Single edits to a minibinder against a Rheinheimera toxin

The target was a toxin from Rheinheimera, or possibly one domain of it.

Target sequence: MLTLQLSEQSKEDLTVIADFTLAEFGEYQAYIYYQQLLKMFDLLCTQPLLGKDCSDIRTGVRRIVHRSHCIYYRVKGDTLLILRILSRWQDPLAKLR

Starting binder sequence: MSEIEKGARRFAERLPEEEREEFVRTALRVAEEEGVSESQANDREFLRLALKEHLLERFERAAQ

In silico complex, binder last:
Amino acid sequence: MLTLQLSEQSKEDLTVIADFTLAEFGEYQAYIYYQQLLKMFDLLCTQPLLGKDCSDIRTGVRRIVHRSHCIYYRVKGDTLLILRILSRWQDPLAKLR
Amino acid sequence: MSEIEKGARRFAERLPEEEREEFVRTALRVAEEEGVSESQANDREFLRLALKEHLLERFERAAQ
Repeated sequence: MLTLQLSEQSKEDLTVIADFTLAEFGEYQAYIYYQQLLKMFDLLCTQPLLGKDCSDIRTGVRRIVHRSHCIYYRVKGDTLLILRILSRWQDPLAKLR
Repeated sequence: MSEIEKGARRFAERLPEEEREEFVRTALRVAEEEGVSESQANDREFLRLALKEHLLERFERAAQ
């Protein structure tokens, strides 16, 4: 089981997601969305190959869709590093470089 | 008990029992940092900020 780590950019992405879900769905649904996102991170720590290979964006990067967002991550040693959590409508090439 | 703490405890009823005291502590800290007055204890903006900080802190605890 890998150890979860968040990049500085992904920490800011989480702030944006909180603002978005609170504005669009209110407090209860925002809480549920966040809880499900945490469970997805835990799942990736146990099954890191679940995401799709995205080495065309950056070597070793994988992507998995979770509801309205795409989680970009990679394995580094015993760490699952969350790189970005972007809206499904955003251009990953612009954000991951 | 302050109006801020009373408001936070009412809001925390929306959360699972195991998170409620943690949320209340976060809400009190946020109120102090932001200068939230007793008359603002039930302001939607304050309570949403407290919830946002609570959610972010859970991710920080999950990560190294």

All structures and outcomes here were computed, so each verdict reflects a predicted interface and not a measured affinity.

The first variant, L56W, was predicted to be severely damaging relative to the starting design, which served as the initial reference. Leu56, in the binder's third helix, had rested against target Leu14. With tryptophan there, the binder could not be placed reliably on the target. The large, rigid indole ring may have been too bulky for a site that accommodated leucine.

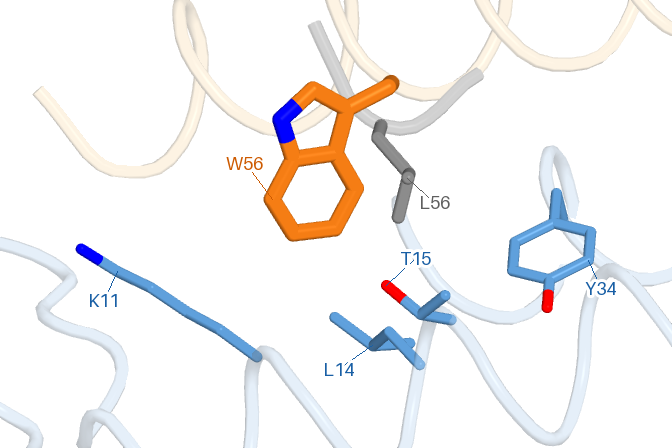
L56W near target Lys11, Leu14, Thr15 and Tyr34, with the old side chain in gray, the new one in orange and target residues in blue. These views use one predicted model apiece and draw its polar contacts as dashes; the discussion ignores those that don't recur across predictions.

Predicted affinity fell with L55V. In the third helix, the binder's Leu55 had touched both Tyr31 and Tyr34 of the target. Valine kept only the Tyr34 contact, and binder Arg58 also lost touch with target Leu38. The shorter side chain was still hydrophobic but apparently could not span the two aromatic rings.

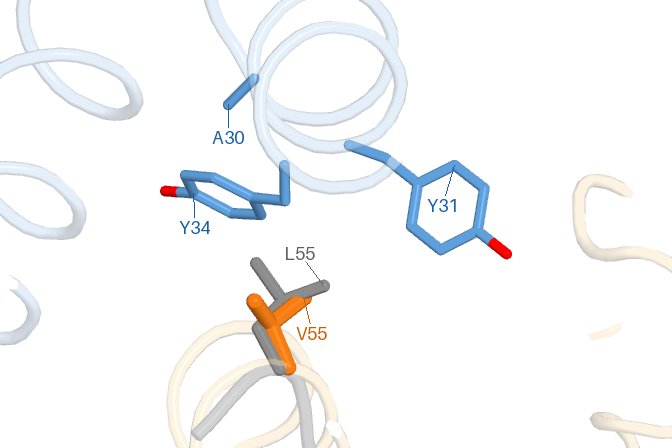
L55V with target Ala30, Tyr31 and Tyr34.

P16Q was predicted to be beneficial. Pro16, in the loop between the binder's first two helices, had lain against target Tyr31. Gln16 instead formed a hydrogen bond from its backbone to Tyr31 and another to target Gln35. These polar links probably suited the tyrosine hydroxyl and glutamine amide better than the proline ring had. This variant became the reference.

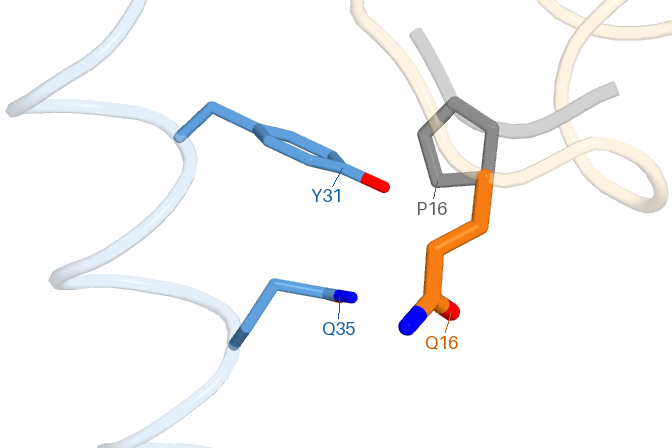
P16Q with target Tyr31 and Gln35.

With K52R, predicted affinity fell sharply. Lys52, in the binder's third helix, had formed a salt bridge with target Asp19 while lying against target Leu22. Arginine preserved the bridge and pressed against Asp19, but no longer touched Leu22. Positive charge alone was therefore insufficient, and the slimmer lysine may have been better at serving the acidic and hydrophobic neighbors together.

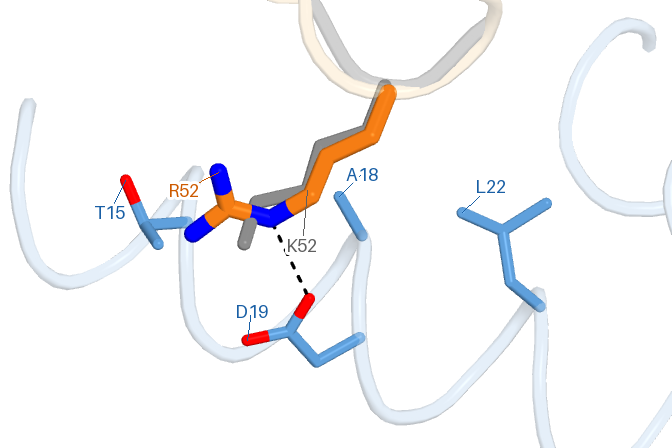
K52R with target Thr15, Ala18, Asp19 and Leu22.

The A62E variant was inferior by the score. Ala62, late in the binder's third helix, had only grazed target Leu4 and Leu38, whereas glutamate made fuller contact with Leu38. That contact put a negative charge beside a hydrophobic side chain, and the cost of partly shielding the carboxylate from water may have outweighed the added packing.

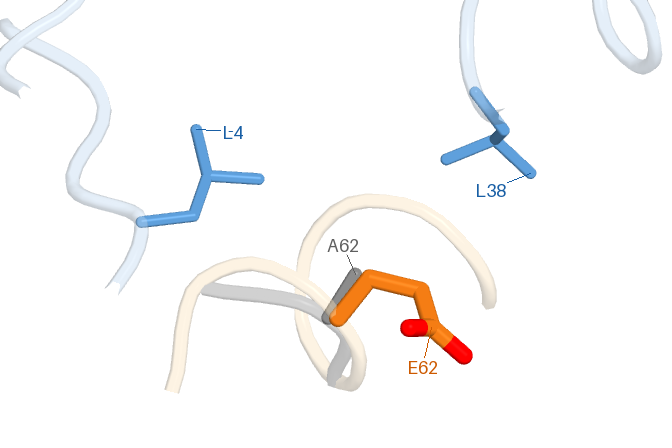
A62E with target Leu4 and Leu38.

R58I was predicted to be strongly deleterious. From the binder's third helix, Arg58 had hydrogen-bonded to target Gln35 and leaned on target Leu38. Isoleucine did neither and touched target Tyr31 instead. Binder Gln16 lost its hydrogen bonds to Tyr31 and Gln35, and binder Arg48 lost its packing against target Glu27. New contacts from binder Leu51 to target Leu22 and binder His54 to Tyr31 did not compensate. The long, polar arginine appeared to support a wider network around Gln35.

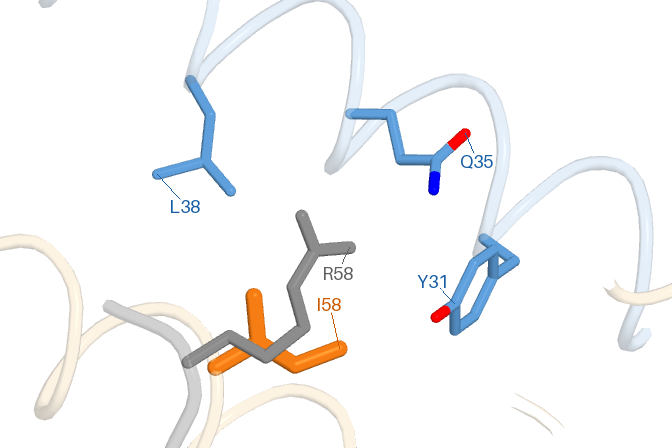
R58I with target Tyr31, Gln35 and Leu38.

A large drop in predicted affinity followed A63N. Ala63, in the binder's C-terminal tail, had nestled against Leu4, Gln5 and Leu6 on a target strand. The asparagine variant yielded no dependable model of the complex. A larger, polar side chain plausibly fitted poorly between the leucines and may have disturbed the adjacent backbone hydrogen bond between binder Gln64 and target Leu4.

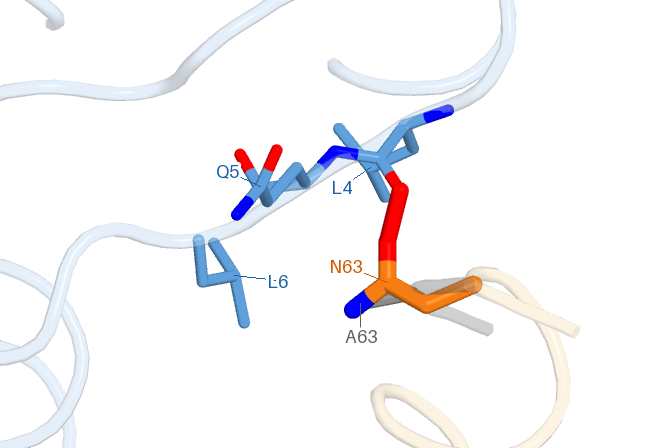
A63N with target Leu4, Gln5 and Leu6.

R14Q was predicted to be advantageous. Both arginine and glutamine at this position in the binder's first helix lay against target Tyr28, and the only new contact was a distant one between binder Lys52 and target Ala18. A shorter, neutral side chain may have sat more comfortably on the ring, but the contacts did not clearly explain the gain. The edit joined P16Q in the new reference.

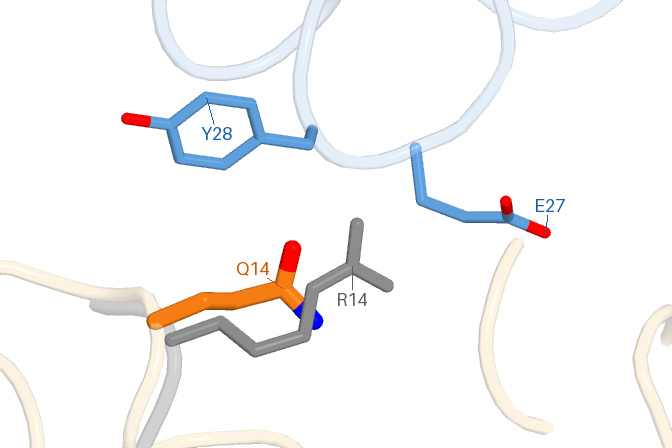
R14Q with target Glu27 and Tyr28.

Q16N lowered predicted affinity steeply. In the current reference, the binder's loop residue Gln16 was hydrogen-bonded through its backbone to target Tyr31. Asparagine offers the same amide on a chain shorter by one carbon, yet it left the binding position uncertain. Reach toward the target or the preferred shape of the loop may have mattered more than the amide itself.

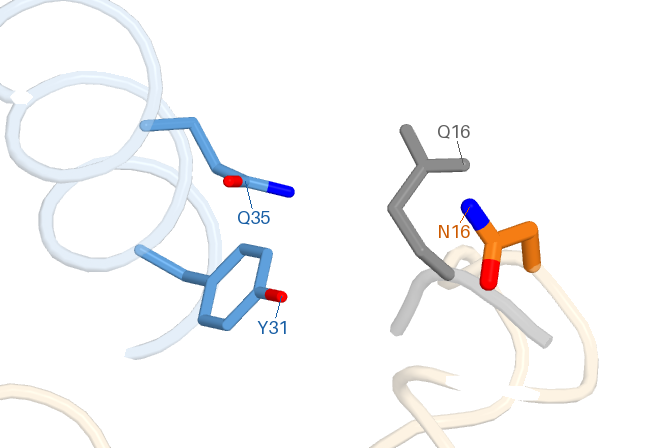
Q16N with target Tyr31 and Gln35.

The F11M variant scored below the reference. Phe11, in the binder's first helix, had lain against target Glu27, and methionine did the same. However, the salt bridge between binder Arg44 and Glu27 disappeared. The flat, rigid ring may have held this part of the interface in place better than a flexible chain could.

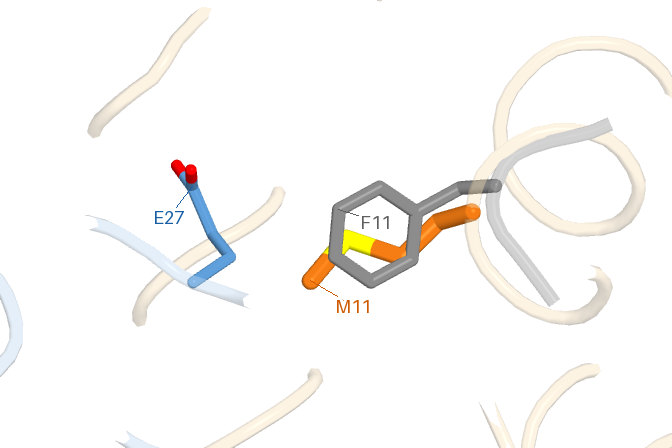
F11M with target Glu27.

Q14G was predicted to be highly damaging. Glycine removed the binder side chain that had covered target Tyr28, and no reliable arrangement of the complex emerged. Because glycine also tends to destabilize helices, the result could have reflected the lost contact, a looser first helix, or both.

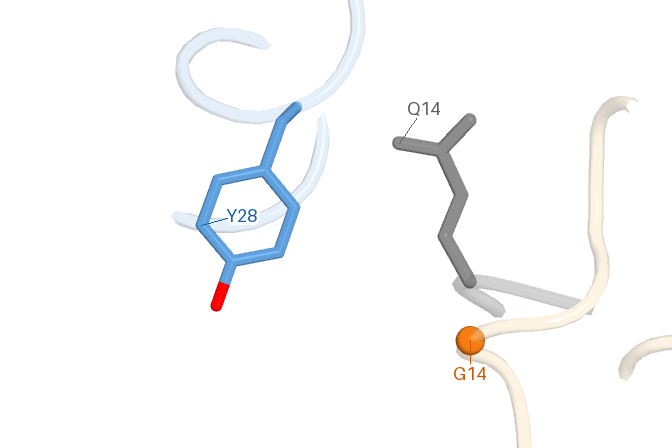
Q14G with target Tyr28.

Predicted affinity also declined with F11L. Leucine retained the contact that the binder's Phe11 had made with target Glu27, while binder Lys52 lost its contact with target Ala18. The local contacts offered little explanation. Since both methionine and leucine fell short, the position seemed to prefer the size or shape of an aromatic ring over hydrophobicity alone.

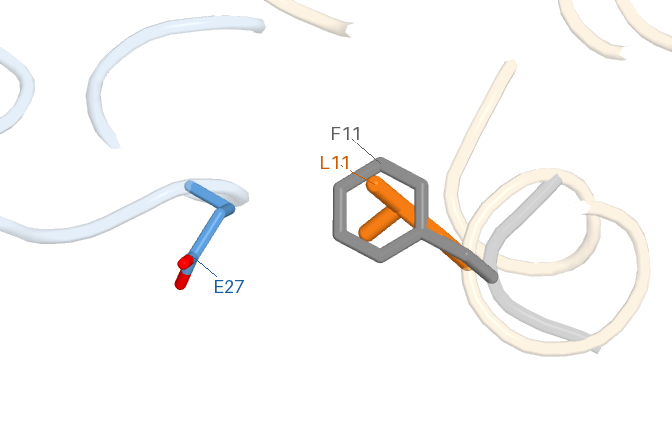
F11L with target Glu27.

L56Y was markedly inferior by the score. Tyrosine gave up the contact between binder Leu56 and target Leu14 and merely brushed target Lys11 and Thr15. Binder Lys52 again parted from target Ala18. Together with the tryptophan result, this suggested that large aromatic side chains could not settle against Leu14 as the compact leucine did.

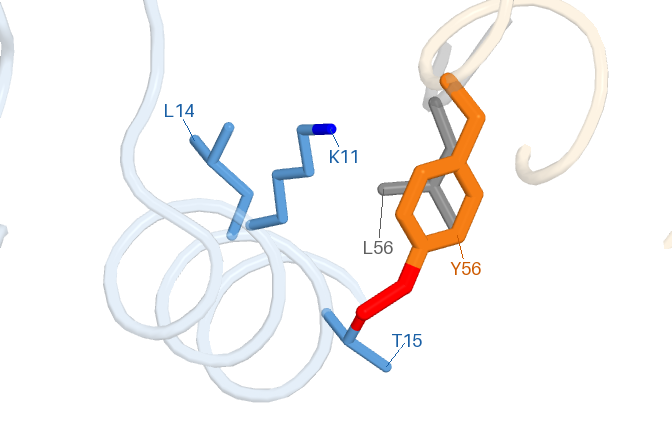
L56Y with target Lys11, Leu14 and Thr15.

For Q16T, the predicted effect was strongly deleterious. Threonine lacked the backbone hydrogen bond from binder Gln16 to target Tyr31 and made no consistent target contact. Binder Glu19 lost both its hydrogen bond and its packing with Tyr31, which touched binder Leu51 and His54 instead, and binder Leu56 separated from target Leu14. As with asparagine, a short polar residue seemed unable to hold the loop against the target as glutamine, or even proline, had.

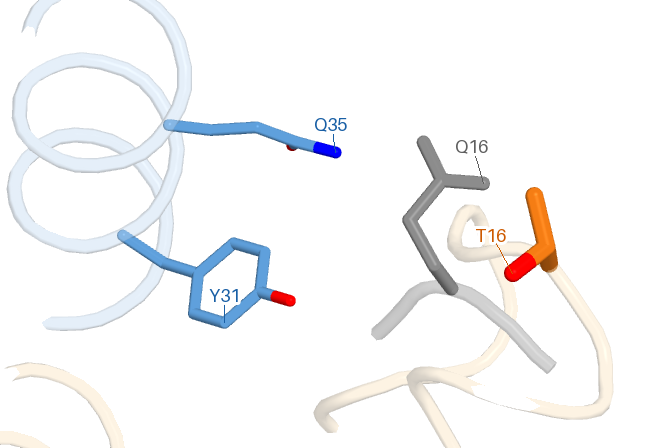
Q16T with target Tyr31 and Gln35.

E19A caused a large fall in predicted affinity. Glu19, in the binder's second helix, had both hydrogen-bonded to target Tyr31 and lain against it. Alanine scarcely reached that residue, and the contact between binder Lys52 and target Ala18 was also lost. A carboxylate is a good acceptor for a tyrosine hydroxyl, so removing it probably deprived Tyr31 of an important partner.

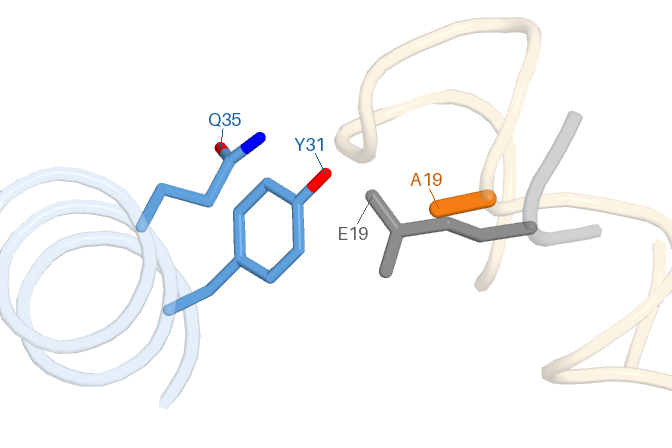
E19A with target Tyr31 and Gln35.

With F59M, predicted affinity rose. Phe59, in the binder's third helix, had occupied a hydrophobic pocket formed by target Leu14, Tyr34, Leu37, Leu38 and Phe41. Methionine touched the same residues, so the contacts alone did not explain the improvement, but its flexible chain may have followed the pocket's contours more closely. The contact between binder Lys52 and target Ala18 vanished here too, suggesting that it was dispensable. This variant became the reference, carrying R14Q and P16Q with it.

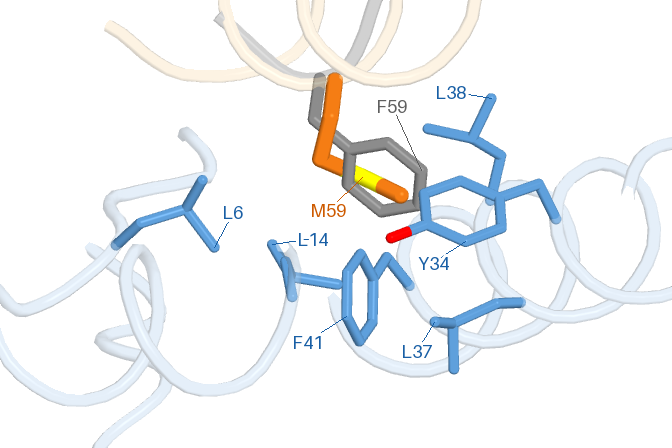
F59M with target Leu6, Leu14, Tyr34, Leu37, Leu38 and Phe41.

L51T was predicted to be neutral. Leu51, in the binder's third helix, had touched target Glu27, and threonine touched both Glu27 and target Leu22. Binder Leu47 gained a contact with Glu27, and binder Leu55 gained one with target Ala30. Meanwhile, binder Arg48 lost its hydrogen bond to the Leu22 backbone, along with its salt bridge and packing with Glu27. The gains and losses appeared to balance, and the reference was unchanged.

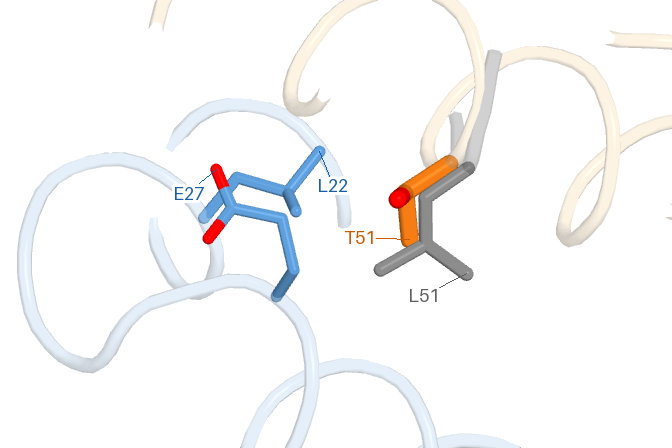
L51T with target Leu22 and Glu27.

R48Y was predicted to be severely damaging. Arg48, in the binder's third helix, had lain across target Leu22 and Glu27, hydrogen-bonding to the backbone of the former and forming a salt bridge with the latter. With tyrosine, the complex could not be modelled with confidence. Since L51T had shed several of these interactions without penalty, the trouble may have come from accommodating a rigid ring as well as from losing the charge.

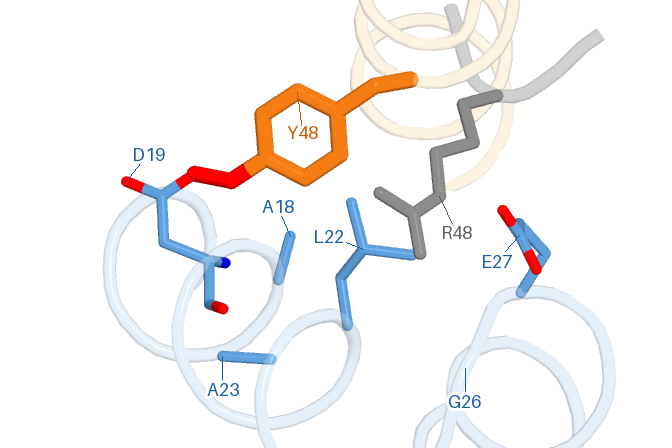
R48Y with target Ala18, Asp19, Leu22, Ala23, Gly26 and Glu27.

The best design overall combined R14Q, P16Q and F59M. It was far superior to the starting design by the score, and its interface was predicted with confidence.

Final binder sequence: MSEIEKGARRFAEQLQEEEREEFVRTALRVAEEEGVSESQANDREFLRLALKEHLLERMERAAQ

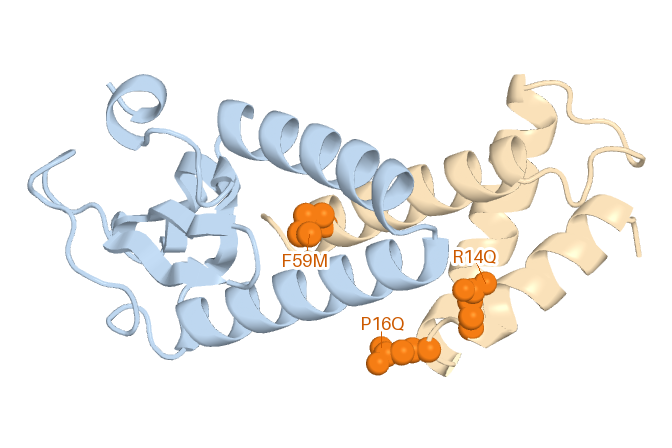
The final complex, with the target in pale blue, the binder in pale orange and the side chains that differ from the start as orange spheres.

On the hydrophobic part of this target, the predictions favored nonpolar side chains of closely matched size. Binder position 59 did best with methionine in the pocket lined by target Leu14, Tyr34, Leu37, Leu38 and Phe41. Leucine suited binder position 55, where it bridged target Tyr31 and Tyr34, and position 56, where it met target Leu14. Alanine was preferred at binder positions 62 and 63, beside the target strand that paired with the backbone of binder Gln64.

Around target Tyr31 and Gln35, the predictions favored long hydrogen-bonding side chains, namely binder Gln16, Glu19 and Arg58. They also favored binder Gln14 against target Tyr28, binder Lys52 between target Asp19 and Leu22, and binder Phe11 and Arg48 at target Glu27, which formed a further salt bridge with binder Arg44. Binder position 51 tolerated either leucine or threonine.

The binder changes predicted to weaken binding were large aromatics at 48 or 56, shorter replacements for Gln16, Glu19, Leu55 or Arg58, glycine at 14, loss of the ring at 11, and larger polar residues at 62 or 63. Even similar chemistry was no safeguard, as the predicted losses with K52R and Q16N showed.